The target is the glutaredoxin domain of monothiol glutaredoxin-4 from Schizosaccharomyces pombe. Its binding site spans helices, a strand and a loop, with hydrophobic side chains lying among acidic ones.

Target sequence: NERLSTLTNAHNVMLFLKGTPSEPACGFSRKLVGLLREQNVQYGFFNILADDSVRQGLKVFSDWPTFPQLYIKGEFVGGLDIVSEMIENGELQEMLPN

Starting minibinder, 72 residues long: GASNLSYEEKLEIFRLFARARIEKSNPNITEEIKDKFGVTISTIYRIAYKFLKNRELLKGDELAERFIKLLR

In silico complex, binder last:
Amino acid sequence: NERLSTLTNAHNVMLFLKGTPSEPACGFSRKLVGLLREQNVQYGFFNILADDSVRQGLKVFSDWPTFPQLYIKGEFVGGLDIVSEMIENGELQEMLPN
Amino acid sequence: GASNLSYEEKLEIFRLFARARIEKSNPNITEEIKDKFGVTISTIYRIAYKFLKNRELLKGDELAERFIKLLR
């Protein structure tokens, strides 16, 4: 899907979440936002509750059924569990721009 | 890439990754897997976590069960 490719590449780090970073709509999205803040990560975002076609399309696009979803340089990295472990092991920083 | 990996190669990636995390024995395991299989770090994590989310693929794998318990 051209639109999904455009959205996932809209920023070097792109977060798809339920709600917004200022008002996350679920605990998993809230926790991931908190982790990115702790890591001082700059990112763009998309509230998947605002567009169900994007929400459902991203599940197929990434072959991953849940949100939040983090993309770096257009590549799907993972959700809360994967990003948490990458941070714990110092591996997320290797993937970040700058 | 990951699309060229056999099921057995994906399972081996998972087992190497899971053992290193459970035992806390090899902080460079992701680099070793990258070198051995020609995959990215994010691909390693996605392979591992797809096994964890699809428990039918892990039936009878004691290492997988220990890793799942570690993540809870």

All structures and effects on binding here are computational predictions, not measurements.

At the start, the binder's third helix lays Tyr45 against target Ile82, Glu85, Met86 and Glu91, and Tyr49 against target Trp64, Asp81 and Ile82. Binder Arg21, Arg46 and Lys50 form salt bridges around them. Each mutant is made from the current lead, initially this starting design.

Is the T30N/T40Y/Y45L/K53W mutant a weaker or stronger partner for the target? Weaker, the prediction says. In the current lead, Thr30 and Tyr45 hydrogen-bond to target Glu91, and Thr40 to target Glu75, while Lys53 grazes target Trp64. The mutant cannot be placed reliably. Lost hydrogen bonds may contribute, but no single edit can be blamed.

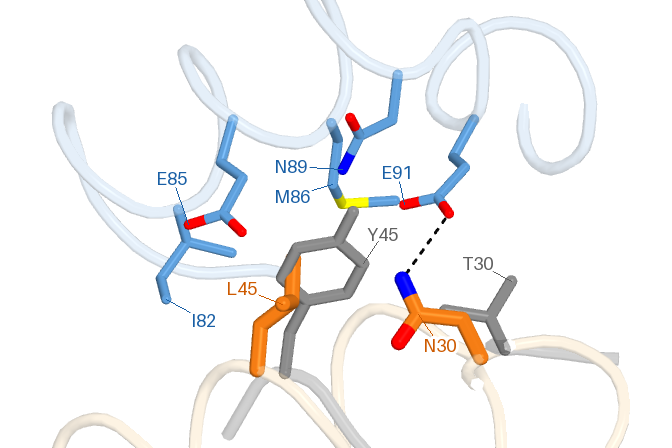
Y45L and T30N near target Ile82, Glu85, Met86 and Glu91, with old side chains gray, new ones orange and target residues blue. Dashes in these pictures mark polar contacts in a single prediction; the discussion ignores those that don't recur across predictions.

How does R21F/G38E/K53D/E56K compare with the current lead in predicted affinity? It falls short. Binder Arg21, in the first helix, pairs with target Glu85 and Glu91, whereas the other edited positions make little or no contact. No dependable pose emerges, but removing that arginine and adding net negative charge plausibly suits an acidic site poorly.

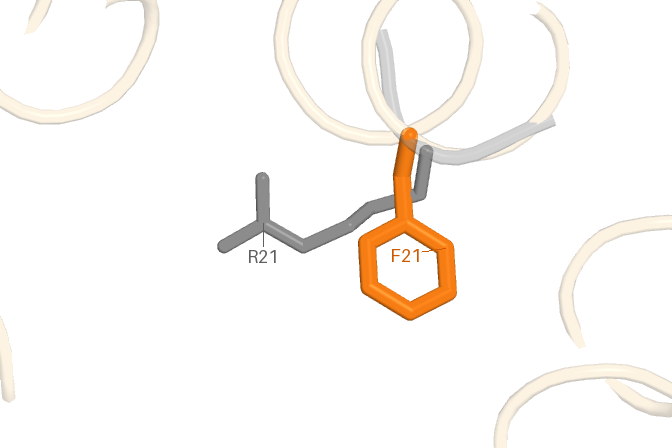
R21F, with the old binder overlaid on the new pose and no target residue near enough to draw.

What does R46Y/Y49I/K50I do to predicted affinity? It leaves it about the same. The binder gives up the salt bridges from Arg46 to target Glu75 and from Lys50 to target Asp63. It also shifts, bringing Ile49 onto target Phe76 and Val77 and pairing Lys34 with target Glu94. The new contacts may offset the losses, but the edits are not kept.

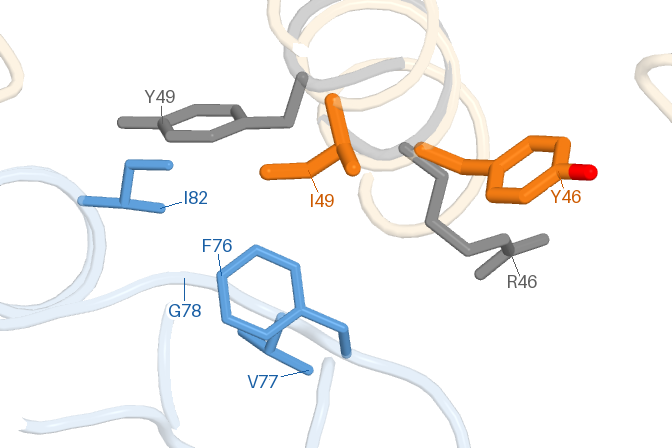
Y49I and R46Y near target Phe76, Val77 and Ile82, with the old binder overlaid on the new pose.

Judge I41L/S42A/L71I: does predicted binding drop? No, it climbs. In the third helix, Ile41 only brushes the target, whereas Leu41 rests against target Glu91 and Met95. Binder Ala42 loses serine's hydrogen bond to target Glu75 but packs against that residue and Val77, and binder position 71 stays marginal. Better nonpolar packing is a reasonable inference, and all three edits pass into the current lead.

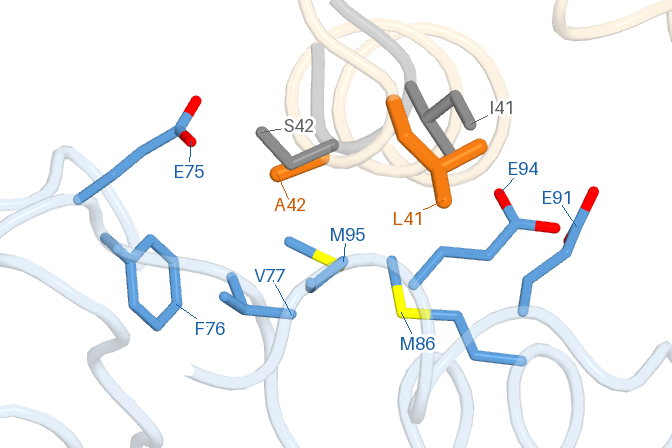
S42A and I41L near target Glu75, Val77, Glu91 and Met95.

Is F17H/T40R/T43N/Y45M a weaker or stronger partner? Much weaker, as modelled, with no trustworthy pose. Binder Phe17 and Thr43 offer little contact, but Thr40 hydrogen-bonds to target Glu75 and Tyr45 lies at the heart of the site. Methionine has neither tyrosine's ring nor its hydroxyl, which may explain part of the loss.

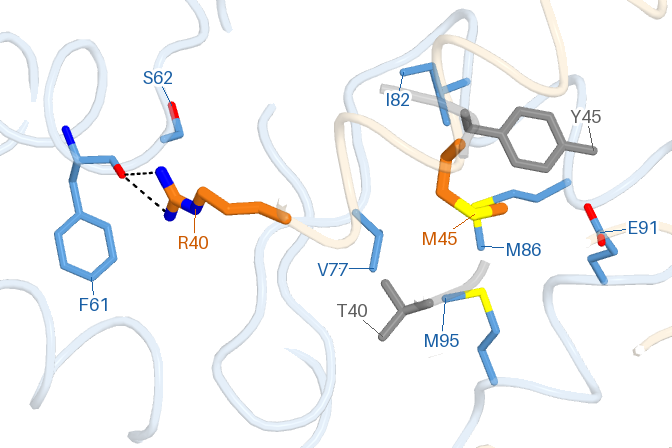
Y45M and T40R with target Val77, Ile82, Met86, Glu91 and Met95.

How does E31Y/A42W/R46V measure up to the current lead? Its predicted affinity falls far short, and its placement is uncertain. Binder Glu31 sits near the like charge of target Glu94, so removing it seems an unlikely culprit. More plausibly, tryptophan crowds the spot where Ala42 meets target Glu75 and Val77, or valine cannot replace Arg46's hold on target Glu75 and Phe76.

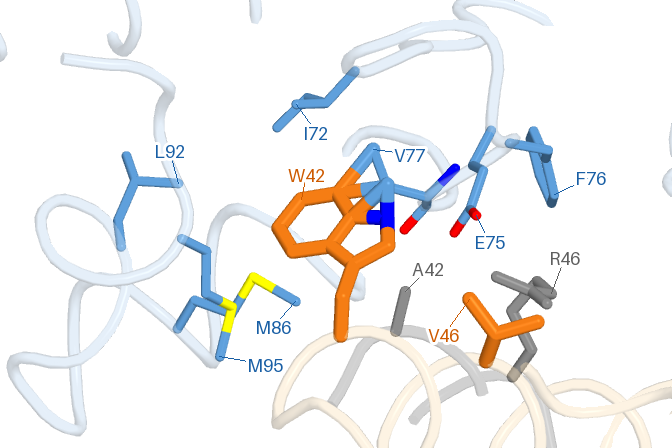
A42W and R46V with target Glu75, Phe76, Val77 and Met95.

What does T43R/Y45E/R46S/I71D do to affinity? It sharply reduces it in the prediction, leaving no credible pose. Binder Thr43 and Ile71 are peripheral, while Tyr45 covers a hydrophobic patch and Arg46 pairs with target Glu75. A carboxylate at binder position 45 would probably both cover that patch poorly and repel target Glu85 and Glu91.

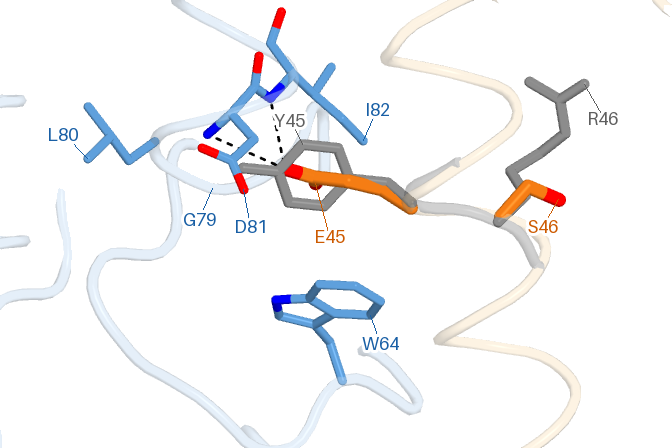
Y45E and R46S with target Trp64, Asp81 and Ile82, the old binder overlaid on the new pose.

Consider K53R: does predicted binding drop? No, it holds about steady. Binder Lys53 has no lasting contact in the current lead, while arginine reaches target Trp64 and forms a salt bridge with target Asp81. However, the links from binder Arg21 to target Glu85 and from binder Thr30 to target Glu91 disappear, perhaps cancelling the gain. The current lead stands.

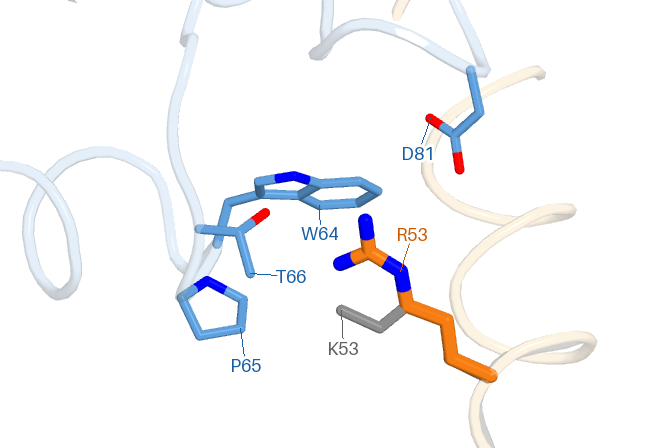
K53R near target Trp64, Pro65, Thr66 and Asp81.

Is S25T/T40S/L41I/I71L a weaker or stronger partner? Apparently neither, by the computation. Binder Ser40 preserves the hydrogen bond to target Glu75, suggesting that a hydroxyl suffices there. Binder Ile41 loses leucine's contact with target Met95, but Ala42 picks it up, and positions 25 and 71 remain largely uninvolved. The mutant is set aside.

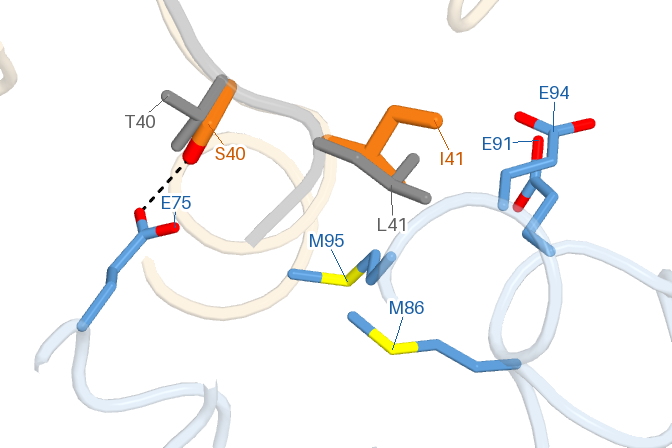
L41I and T40S near target Glu75, Glu91 and Met95.

How does R21N/T30R/Y45H/Y49L compare in expected affinity? It falls well below the current lead. Binder Arg21, Thr30 and Tyr45 all converge on target Glu91, and Tyr49 lies against target Asp81 and Ile82. With all four replaced, no clear binding arrangement remains, possibly because the polar network and the aromatic cover are disturbed together.

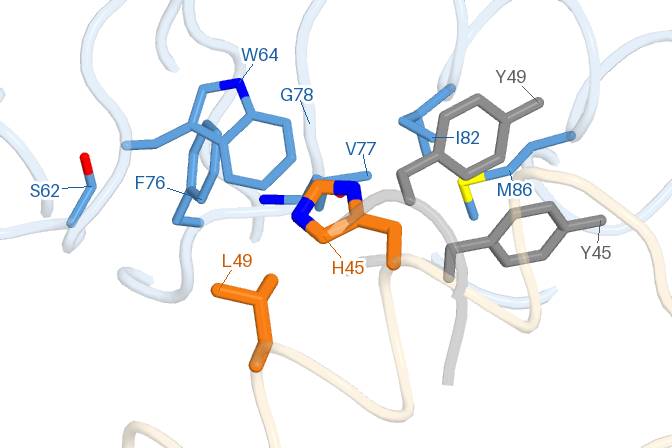
Y45H and Y49L with target Trp64, Phe76, Val77, Ile82 and Met86.

What does E31R/T40S/A42P do to modelled affinity? It leaves it essentially alone. Binder Arg31 removes the like charge near target Glu94 but finds no steady partner. Ser40 still bonds to target Glu75, and Pro42 extends alanine's packing to target Met95. Although binder Arg46 slips off target Trp64, these contacts look mostly favorable and do not explain the tie. The current lead is unchanged.

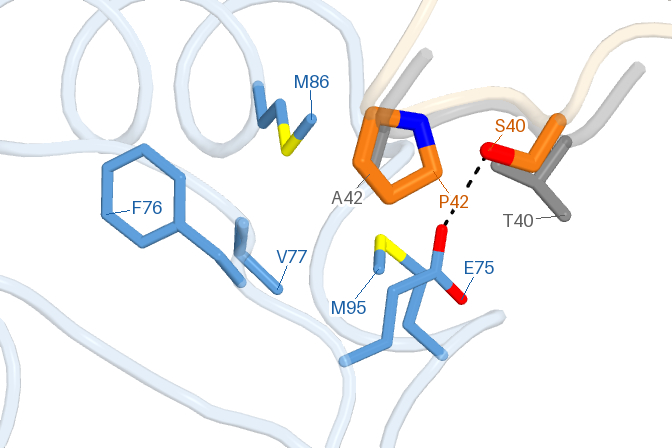
A42P and T40S near target Glu75, Val77 and Met95.

Judge T30H/Y45V/R46F: does predicted binding drop? Yes, steeply, and the mutant has no reliable pose. The replaced binder residues hydrogen-bond to target Glu91 or, for Arg46, to the backbone of target Phe76. Valine and phenylalanine side chains cannot make such bonds, and valine is probably too short to span the surface that Tyr45 covers.

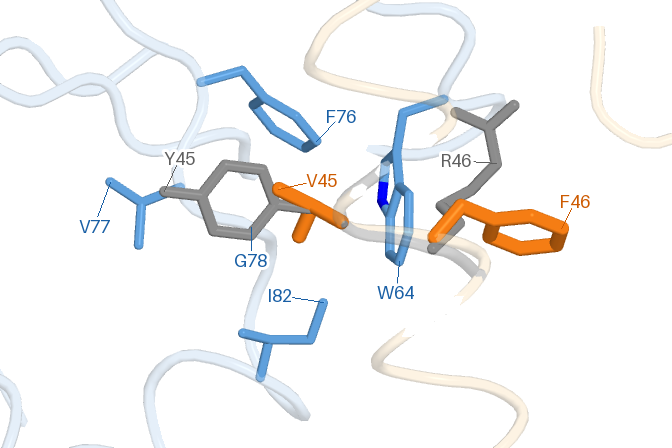
Y45V and R46F with target Trp64, Phe76, Val77 and Ile82, the old binder overlaid on the new pose.

Is R21Y a weaker or stronger partner? Far weaker, according to the prediction. Neutral tyrosine cannot reproduce binder Arg21's salt bridges to target Glu85 and Glu91, and the binder no longer settles convincingly. Because this edit comes alone, it shows that position 21 matters in its own right, most likely through its charge.

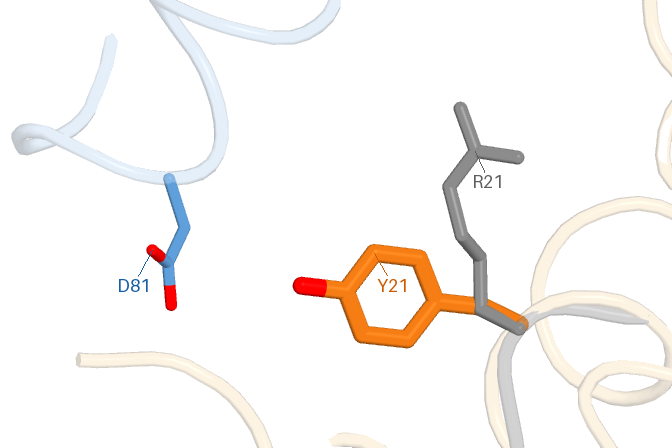
R21Y with target Asp81, the old binder overlaid on the new pose.

How does Y49R compare with the current lead? Its computed affinity is far lower, and its pose is unresolved. Binder Tyr49 rests on target Asp81 and Ile82, so a positive charge might seem attractive there. Yet isoleucine is tolerated in the earlier, shifted mutant while arginine fails here, suggesting that this position needs hydrophobic surface more than charge.

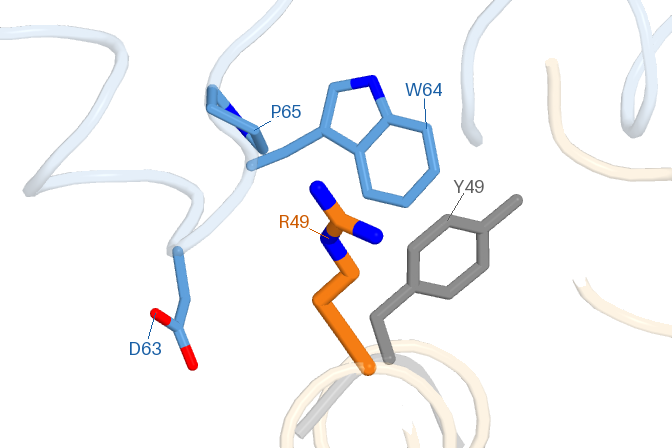
Y49R with target Asp63, Trp64 and Pro65, the old binder overlaid on the new pose.

What does R21N/L41M/A42F/R46V do to predicted affinity? It reduces it greatly. The binder loses arginines that pair with target Glu75, Glu85 and Glu91, while the packing residues Leu41 and Ala42 change shape. The new contacts cannot be trusted, but losing Arg21 could be enough, and phenylalanine may add crowding near target Val77.

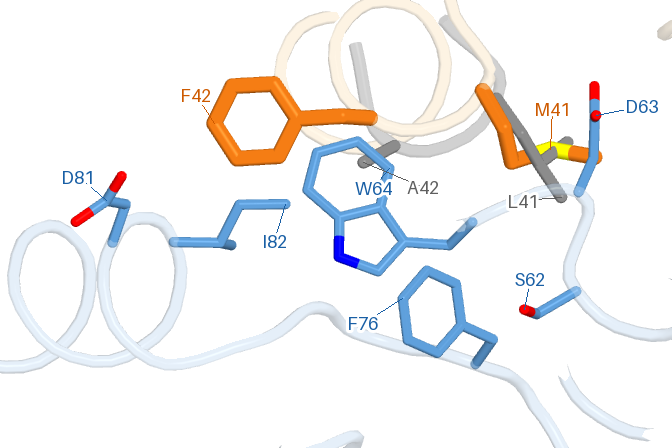
A42F and L41M with target Trp64, Phe76, Asp81 and Ile82, the old binder overlaid on the new pose.

Take R21Q/A42M/Y45M: does expected binding drop? Yes, by a wide margin, with no convincing placement. Glutamine is polar but lacks the charge that binder Arg21 offers target Glu85 and Glu91. The methionines replace a small contact with target Val77 and a broad aromatic one with target Ile82 and Met86. Any of these changes could contribute.

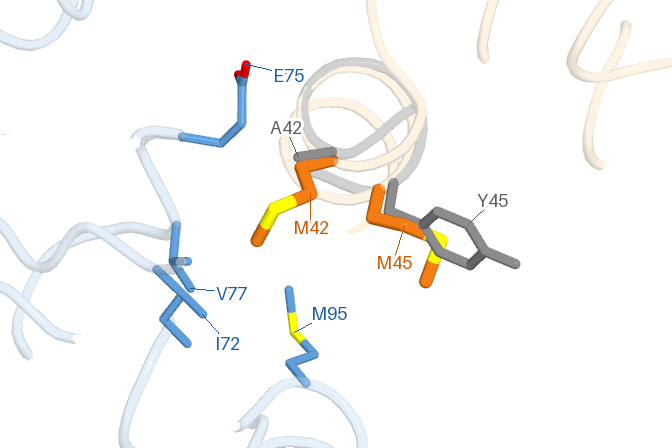
A42M and Y45M with target Ile72, Glu75, Val77 and Met95, the old binder overlaid on the new pose.

Is T30H a weaker or stronger partner? Weaker, it appears from the modelling. In the binder's second helix, histidine keeps threonine's hydrogen bond to target Glu91 and adds packing there. Other contacts form too, but binder Arg21 loses target Glu85 and binder Leu41 loses target Glu91. The larger ring may unsettle its neighbors, though the mixed changes give no firm explanation.

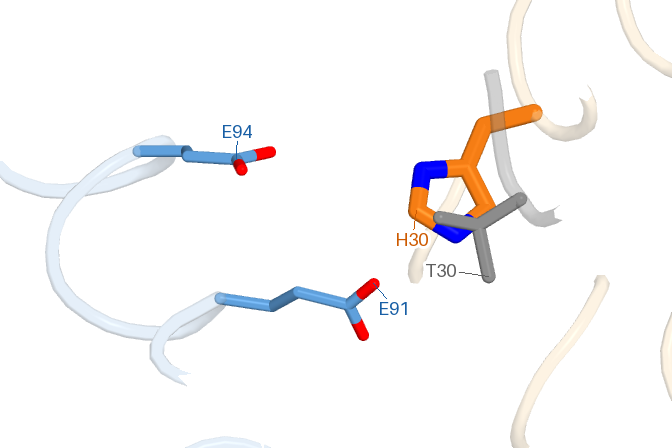
T30H near target Glu91 and Glu94.

How does T40S/L41I/A42P/K53R compare in predicted affinity? It slightly outperforms the current lead and takes its place. Binder Ser40 retains the bond to target Glu75, and Pro42 lies against target Val77 and Met95, while Ile41 and Arg53 make only glancing contact. Binder Tyr45 gains a hydrogen bond to target Asn89, and Arg46 to the backbone of target Val77. The third helix may seat a little better, but no edit earns the credit alone.

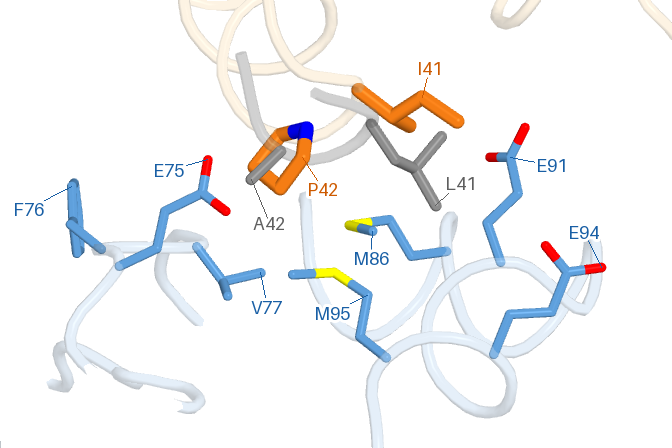
A42P and L41I near target Val77, Met86, Glu91 and Met95.

What does E31R do to predicted affinity? It raises it, and the edit is kept. Binder Glu31, in the second helix, faces the like charge of target Glu94, whereas arginine forms a salt bridge with it. Turning repulsion into attraction is the likely reason. The same edit makes no such bridge in the tied E31R/T40S/A42P mutant, so its value seems to depend on the surrounding residues.

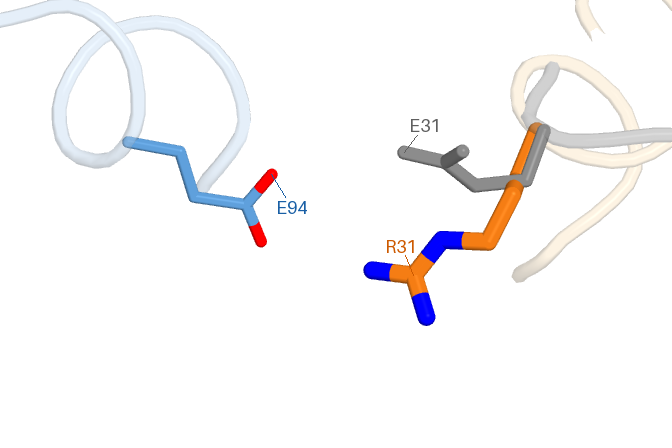
E31R beside target Glu94.

This mutant is the best design overall: GASNLSYEEKLEIFRLFARARIEKSNPNITREIKDKFGVSIPTIYRIAYKFLRNRELLKGDELAERFIKLIR

It differs from the start by E31R/T40S/S42P/K53R/L71I and is predicted to bind far better, although confidence in its modelled interface is only moderate.

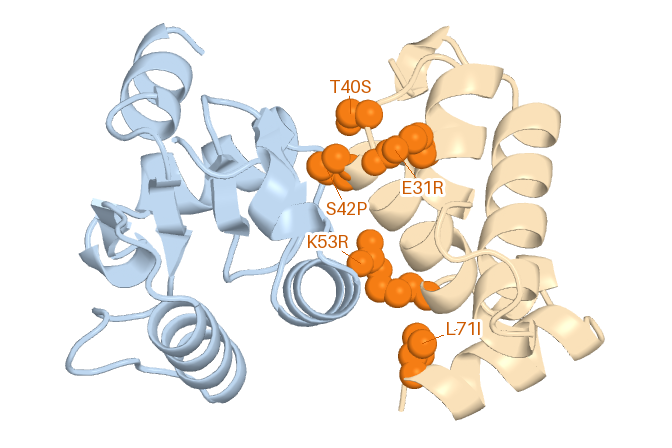
The whole final complex, with the target pale blue, the binder pale orange and side chains that differ from the start as orange spheres.

The predictions favor a binder with an aromatic center and well-placed positive charges around it. Binder Tyr45 and Tyr49 cover the patch around target Ile82 while hydrogen-bonding to its polar rim. Every mutant lacking Tyr45 fares worse, though that residue is never changed alone. Single edits support arginine at binder positions 21 and 31, facing target Glu85 and Glu94. Binder Arg46 holds the backbone of target Phe76 and Val77, and Lys50 pairs with target Asp63, although one shifted pose manages without both. Binder Arg53 rests on target Trp64 but brings no clear gain by itself.

Elsewhere on the binder, the predictions favor modest side chains: threonine at 30, a small hydroxyl at 40, isoleucine or leucine at 41, and proline or alanine at 42. They argue against removing the charge at 21, putting arginine at 49 or histidine at 30, and, less directly, against bulk at 42 or extra acidic residues facing this already acidic site.